Scientist: The target is an EF-hand domain-containing protein from Seriola: MTELEKSMESLIVIFHHYAGEDSDGKTLSKKELKKLVQTELPSFLKAQQNPNVVDRIMKDLDQNKDAKLDFEEFMSLIVGLSMACEKCYGLHEKKGKK

The starting minibinder is: SPPSPRTLRFLNIAGLAIPAIAREMIKEAEAAGDEEELRRLYRFFIPIIEEELEQLREAGGDPEVIEILEELLEELRRQ

The two are predicted to dock like this:
């Protein structure tokens, strides 16, 4: 299995891990999203300095306003974070700064 | 033509992430007393944030995200 395939699998596994706690296993509630961000993205959360950042993320991603995110909406979070990291790549070509 | 709803979601999230990355790197450089790195970071992030603001304003991005970027840009320009 290639590194890209492993990365894709990890994203799917992480999503379903958190989506299965209090919902139907196909969507993330706001509570589940908070837990996912706290556990899997602690550096991003710490740097935000805004206690309401997860609420902001939910509002910006939740297109149908059901207070839940499907996998596609979760992937929008990942793409946005990846775009930000890519824009910063020129600073740390070999340092691994993330 | 206006960006898709999917693109706007990406732009809002990137707008939250960029200032977080910048503030973390600036904090590290300040703690190390690395004035050369601080100047490098200011020169690097100002145009990136200006571009992000332009994209978000054109797309009708989240006003709270725009405010976060505007605040950081003002701070960087004062240095």
């Amino acid at each position: 299995m290639t590194e890209l395939e492993k990365s894709m699998e990890s994203l799917i596994v992480i999503f379903h891990h958190y989506a299965g706690e209090d919902s139907d296993g196909k969507t993330l509630s706001k509570k589940e999203l908070k837990k996912l961000v706290q556990t899997e993205l602690p550096s991003f959360l710490k740097a935000q300095q805004n206690p309401n950042v997860v609420d902001r993320i939910m509002k910006d991603l939740d297109q149908n306003k059901d207070a839940k995110l499907d996998f596609e909406e979760f992937m929008s979070l990942i793409v946005g974070l990846s775009m930000a990291c890519e824009k910063c790549y020129g600073l740390h070509e070999k340092k691994g700064k993330k | 033509s206006p960006p898709s709803p999917r693109t706007l979601r990406f732009l809002n999230i990137a707008g939250l992430a960029i200032p977080a990355i910048a503030r973390e790197m600036i904090k590290e450089a300040e703690a190390a007393g690395d004035e050369e790195e601080l100047r490098r970071l200011y020169r690097f992030f100002i145009p990136i944030i200006e571009e992000e603001l332009e994209q978000l304003r054109e797309a009708g991005g989240d006003p709270e995200v725009i405010e976060i970027l505007e605040e950081l840009l003002e701070e960087l320009r004062r240095q």

Every structure and binding outcome we discuss is computed rather than measured.

In the binder's first helix, Phe10 rests against target Ser76, Val79 and Met83. Would Phe10Gln be worth keeping?

Colleague: Yes, predicted binding improves, and it becomes the baseline. Gln10 keeps target Ser76 and Val79 but leaves Met83. A polar side chain may suit a spot beside a serine.

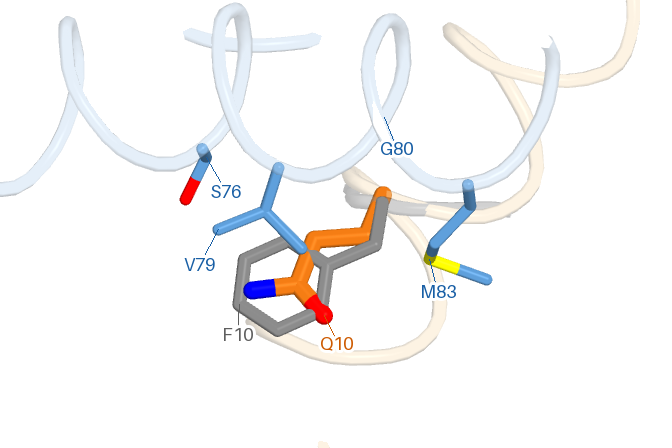
Phe10Gln, old side chain gray and new orange, with target Ser76, Val79 and Met83 in blue. Here and below, any dashes link polar atoms that lie close in one sampled model; the discussion ignores those that don't recur across predictions.

Scientist: Next come Ile13Met and Glu28Asp in helix one, with Arg43Asp and Phe44Glu in helix two. Ile13 touches target Ile57, Leu61, Leu77, Gly80 and Leu81; Glu28 pairs with target Lys98; Arg43 has no stable partner; Phe44 meets target Cys88 and Leu91. Would this mutant bind differently?

Colleague: Yes, more strongly in the prediction, so all four stay. Met13 trades target Leu81 for Asp60, Glu44 keeps target Leu91 and forms a salt bridge with Lys94, and neither new aspartate engages. Flexible methionine may fit the hydrophobic patch well, but no mutation can be credited alone.

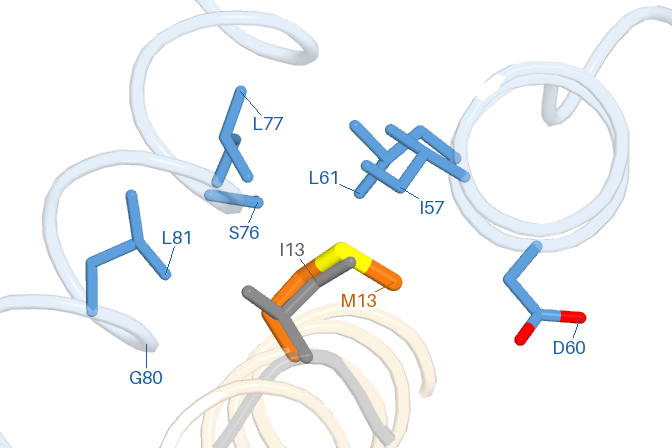
Ile13Met among target Ile57, Asp60, Leu61, Leu77 and Gly80.

Scientist: Met13 occupies that patch, while Arg40, in helix two, hydrogen-bonds to the backbone of target Leu91. How do Met13Thr and Arg40Tyr change affinity?

Colleague: They are predicted to lower it. Thr13 reaches only target Leu77, Gly80 and Leu81, and Tyr40 touches target Leu91 and Lys94 without the hydrogen bond. Either an underfilled patch or the missing bond could be responsible.

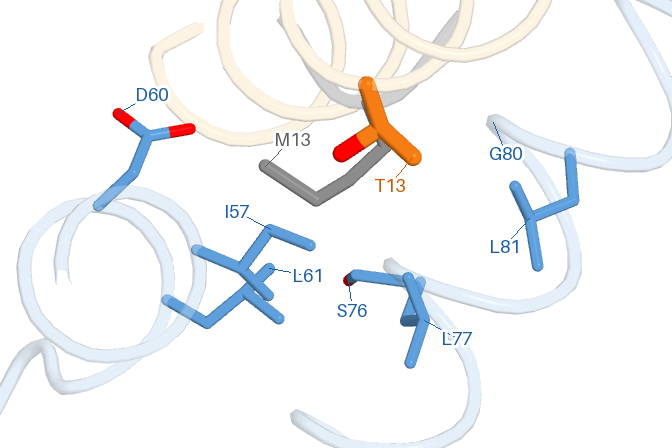
Met13Thr among target Ile57, Leu61, Leu77, Gly80 and Leu81.

Scientist: Glu24, in helix one, grazes target Ser43. How would Glu24Lys change the interaction?

Colleague: The prediction is essentially unchanged, so the baseline stands. Lys24 finds no lasting partner, which may be why reversing the charge matters little.

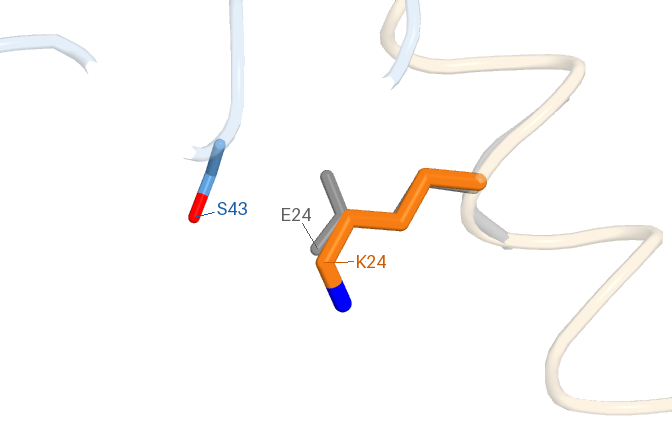
Glu24Lys beside target Ser43.

Scientist: Pro19, in helix one, makes no consistent contact, and Glu52, in helix two, forms a salt bridge with target Lys87. Briefly, what do Pro19Leu and Glu52Gln do for binding?

Colleague: They improve predicted binding and join the baseline. Gln52 hydrogen-bonds to target Lys87, and Leu19 brushes target Gln48. Binder Leu16 gains target Phe44 and Gln48, while binder Arg23 bonds to the backbone of target Ala47. Removing proline, which disrupts helical hydrogen bonding, may help these neighbours settle.

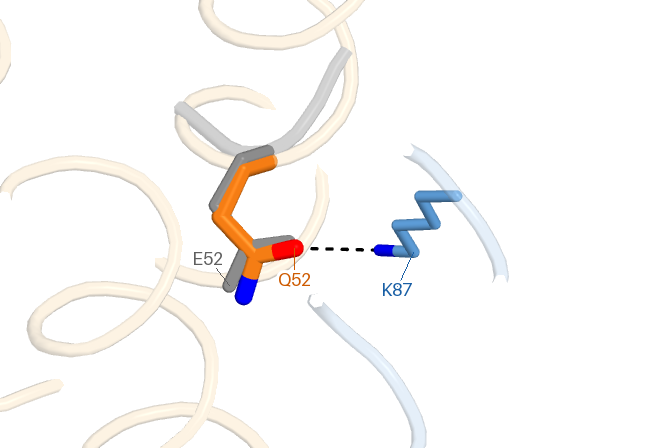
Glu52Gln beside target Lys87.

Scientist: Arg23, in helix one, bonds to the backbone of target Ala47 and Gln48, and Glu44 leans on target Leu91. Would Arg23Leu with Glu44Leu be worth adopting?

Colleague: No, predicted binding declines sharply. Leu44 still touches target Leu91, but Leu23 only skims target Ala47. Leucine's side chain cannot donate arginine's hydrogen bonds, which is probably the greater cost.

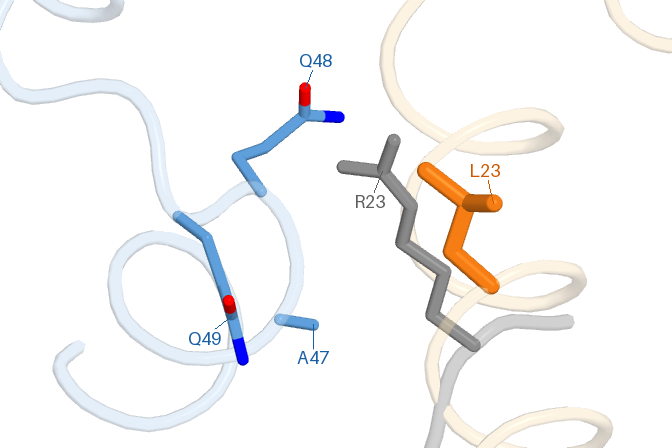
Arg23Leu beside target Ala47, Gln48 and Gln49.

Scientist: In helix one, Arg9 touches target Asp60 and Leu61 and hydrogen-bonds to Gln63, while Ile21 meets target Ala84, Cys85 and Cys88. Would a mutant with Arg9Phe and Ile21Leu bind differently from the baseline?

Colleague: Yes, far more weakly, as modelled. Leu21 keeps the same partners. Phe9 loses the hydrogen bond and reaches target Ile57, Ser76 and Leu77, while binder Met13 loses target Asp60 and Leu61. The ring may be displacing the methionine.

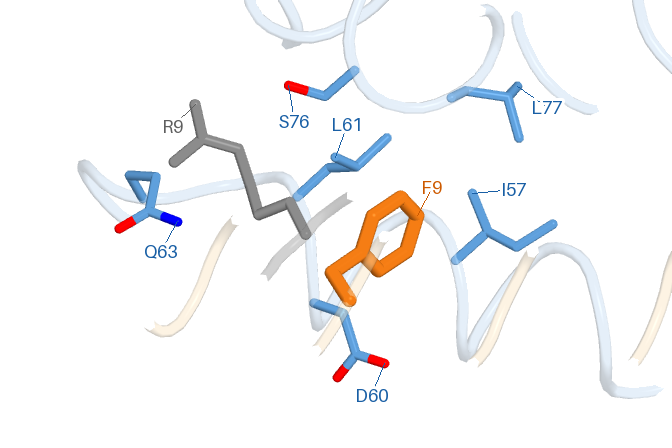
Arg9Phe among target Ile57, Asp60, Leu61, Gln63 and Leu77.

Scientist: Ile18, in helix one, sits on target Ala84; Ile48, in helix two, lightly touches target Lys87, Cys88 and Leu91. How do Ile18Tyr and Ile48Tyr change affinity?

Colleague: Computed affinity falls. Tyr18 adds target Lys87 and Cys88, and Tyr48 rests on target Leu91. Target Lys87 gains a salt bridge with binder Glu51 but loses hydrogen bonds with binder Gln52 and Gln55, so the bulky rings may redirect it.

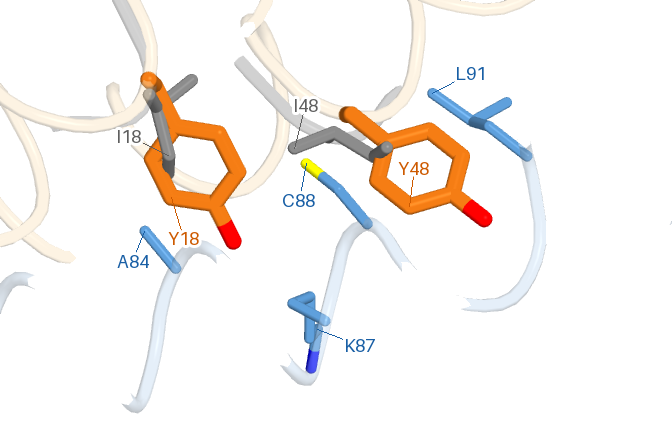
Ile18Tyr and Ile48Tyr with target Ala84, Lys87, Cys88 and Leu91.

Scientist: In helix one, Ala14 lies against target Gly80, and Ile21 against target Ala84, Cys85 and Cys88. How would Ala14Ile with Ile21Val change the interaction?

Colleague: It is predicted to weaken greatly. No reliable bound arrangement emerges, so contacts cannot explain it. Possibly isoleucine is too large where the helix approaches a glycine.

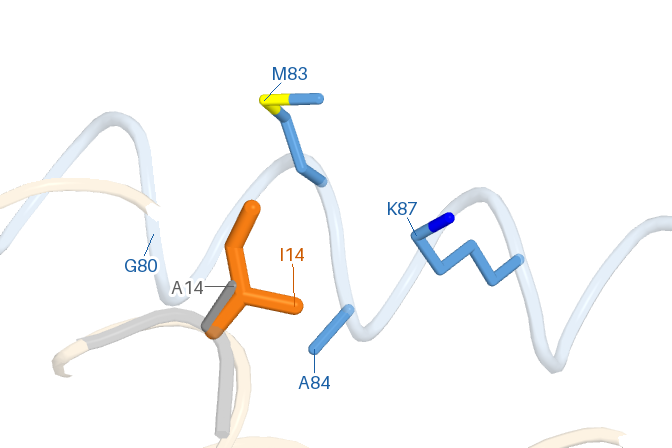
Ala14Ile with target Gly80, Met83, Ala84 and Lys87.

Scientist: Arg23 has its bonds to the target backbone, and Met25, in the same helix, touches target Leu91 and His92. Briefly, Arg23Glu with Met25Ile?

Colleague: They severely impair predicted binding. Ile25 keeps both partners, but Glu23 disengages. Glutamate cannot donate hydrogen bonds to backbone carbonyls, again suggesting that the arginine matters.

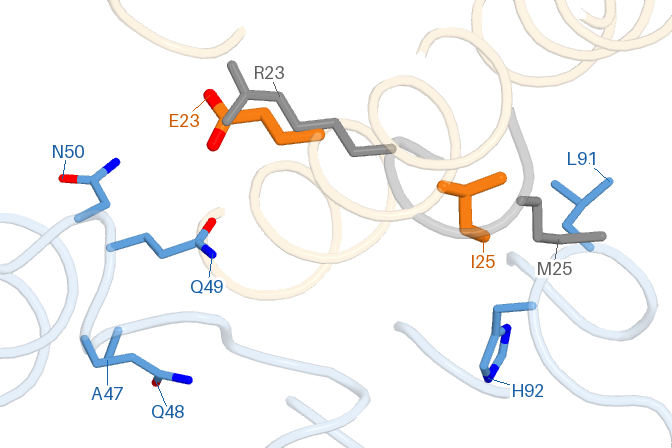
Arg23Glu and Met25Ile with target Ala47, Gln48, Leu91 and His92.

Scientist: In helix one, Ala20 touches target Phe44, Glu24 target Ala47, and Met25 target Leu91 and His92. Arg40 bonds to target Leu91 and touches Lys94. Would Ala20Ser, Glu24Ala, Met25Leu and Arg40Val be worth keeping?

Colleague: No, modelled binding declines. Ser20 adds hydrogen bonds to target Gln48 and the backbone of target Phe44, but Ala24 and Val40 lose contact, and Leu25 just grazes target His92. Those losses seem to outweigh the new bonds.

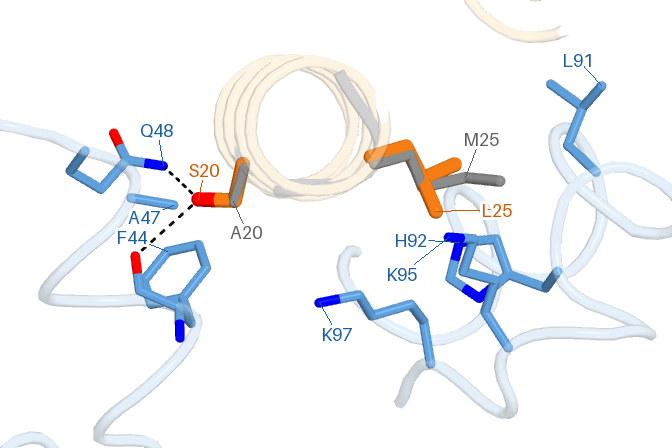
Ala20Ser and Met25Leu with target Phe44, Gln48, Leu91 and His92.

Scientist: Ala17, in helix one, contacts target Leu81, and Glu44 contacts target Leu91. Would Ala17Gly with Glu44Phe bind any differently?

Colleague: Essentially no differently in the prediction, so neither is kept. Gly17 skims target Phe44, Leu81 and Ala84. Binder Phe44 covers target Cys88, Gly90 and Leu91, while binder Met25 loses target His92. Gains and losses may cancel.

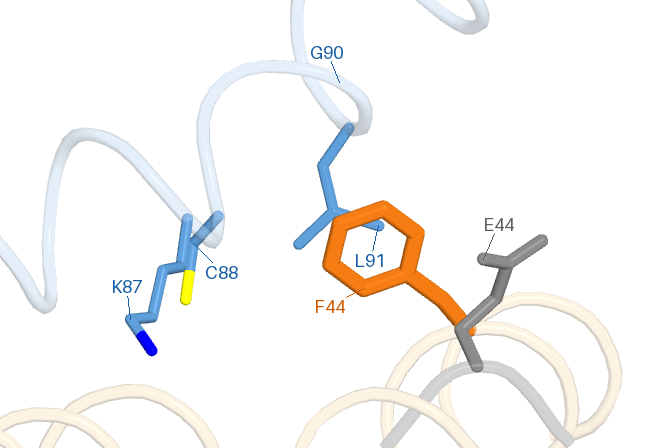
Glu44Phe beside target Lys87, Cys88, Gly90 and Leu91.

Scientist: Gln55, in helix two, hydrogen-bonds to target Lys87, and Leu76, in helix three, has no regular target partner. How do Gln55Ile and Leu76Tyr change affinity?

Colleague: They are expected to raise it, and both carry forward. Ile55 hardly reaches target Lys87, Tyr76 stays unengaged, and binder Leu19 replaces Leu16 in packing against target Gln48. These contacts don't explain the gain.

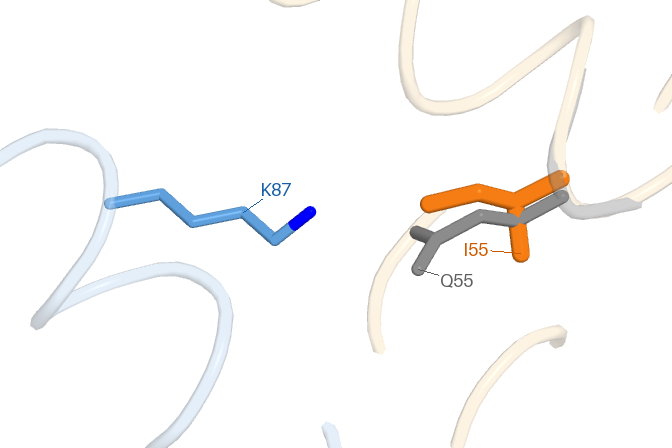
Gln55Ile beside target Lys87.

Scientist: In helix two, Glu36 touches target Lys97, and Phe45 touches target Cys88 and Leu91. How would Glu36Met and Phe45Ile change the interaction?

Colleague: Little change is predicted, and the baseline stays. Met36 loses contact and Ile45 keeps only target Leu91. Binder Ile48 settles onto target Cys88 and Leu91, perhaps compensating for the missing ring.

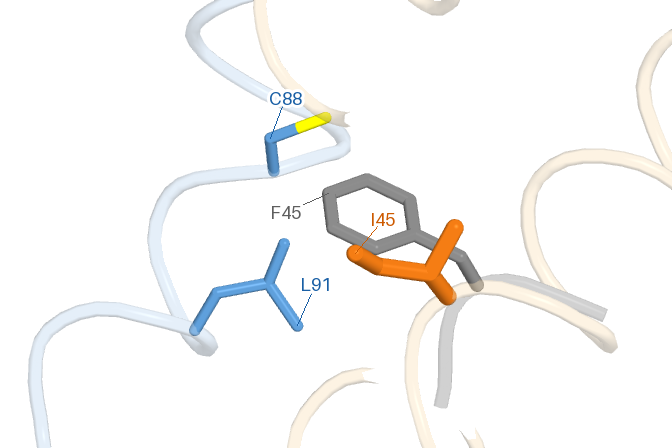
Phe45Ile beside target Cys88 and Leu91.

Scientist: Ala17 still rests on target Leu81, and Val65, in helix three, brushes target Asp60. Briefly, Ala17Gly with Val65Ile?

Colleague: They improve computed binding and enter the baseline. Both new residues make only glancing contact, but binder Met13 gains target Gly80, and binder Leu16 gains target Gln48 and Ile57. Glycine may let the helix sit closer, though it brought no gain alongside Glu44Phe, so the credit is uncertain.

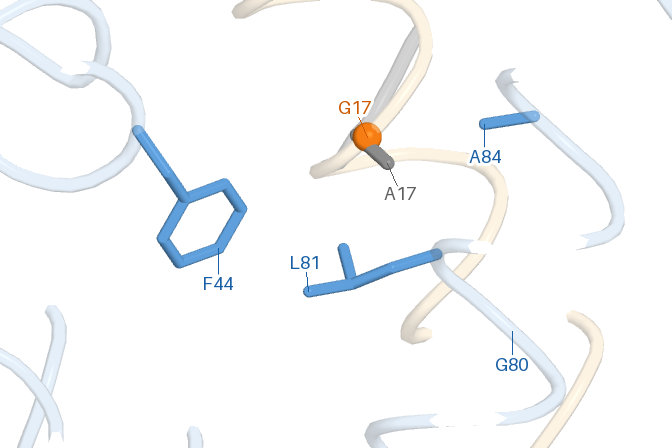
Ala17Gly among target Phe44, Gly80, Leu81 and Ala84.

Scientist: Gly17 skims target Phe44, Leu81 and Ala84, and Arg23 retains its backbone bonds. Glu24 touches target Ser43 and bonds to the backbone of target Phe44, while Ile68, in helix three, grazes target Asn50. Would Gly17Trp, Arg23Leu, Glu24Val and Ile68Lys be worth adopting?

Colleague: No, predicted binding drops steeply. Trp17 wedges among target Leu41, Phe44, Leu77, Gly80 and Leu81, bonding to the Leu77 backbone. However, Leu23 and Val24 lack the old hydrogen bonds, Lys68 finds no partner, and binder Met13 and Leu16 lose contacts. Tryptophan may prop the helix away, although losing Arg23 could be enough.

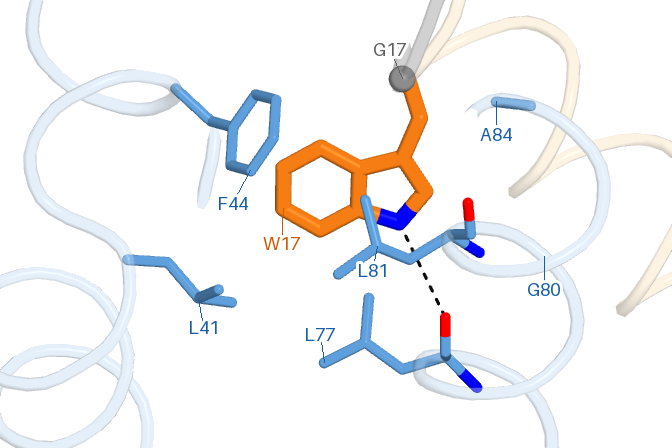
Gly17Trp among target Leu41, Phe44, Leu77, Gly80 and Leu81.

Scientist: Which design comes out best overall?

Colleague: The one combining Phe10Gln, Ile13Met, Ala17Gly, Pro19Leu, Glu28Asp, Arg43Asp, Phe44Glu, Glu52Gln, Gln55Ile, Val65Ile and Leu76Tyr. It has a confidently modelled interface and is predicted to bind far better than the start: SPPSPRTLRQLNMAGLGILAIAREMIKDAEAAGDEEELRRLYDEFIPIIEEQLEILREAGGDPEIIEILEELLEEYRRQ

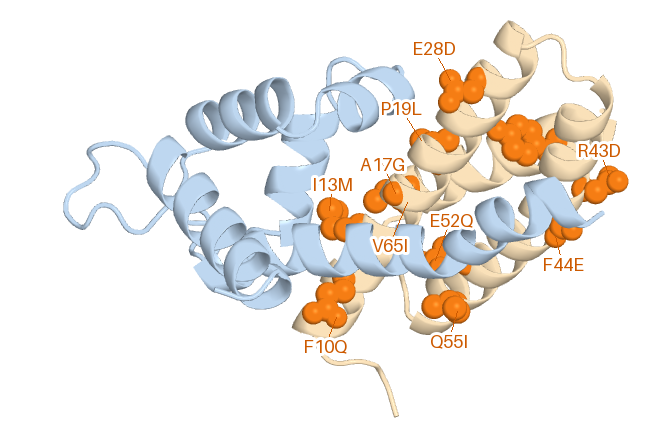
The final complex, target pale blue and binder pale orange, with side chains that differ from the start as orange spheres.

Scientist: So what does this target want from a binder?

Colleague: The predictions favor an interface carried mainly by helix one. They favor polar glutamine at 10, a long hydrophobic side chain at 13 for target Ile57, Leu61 and Leu77, and small residues at 14 and 17 facing target Gly80 and Leu81. Aliphatic residues at binder positions 16, 18, 19 and 21 add packing. Arginines at 9 and 23 supply hydrogen bonds, and every mutant lacking Arg23 fares far worse.

In helix two, Arg40 bonds to target Leu91, which binder Met25, Phe45 and Ile48 surround, and Gln52 engages target Lys87. Binder Asp62 and Glu64 pair with target Arg56, though neither is varied.

Since most mutations come in groups, these preferences are inferences. The predictions discourage shortening residue 13, adding bulk at 14 or 17, placing aromatic rings at 9 or 18, and giving up the arginines' hydrogen bonds to the target backbone.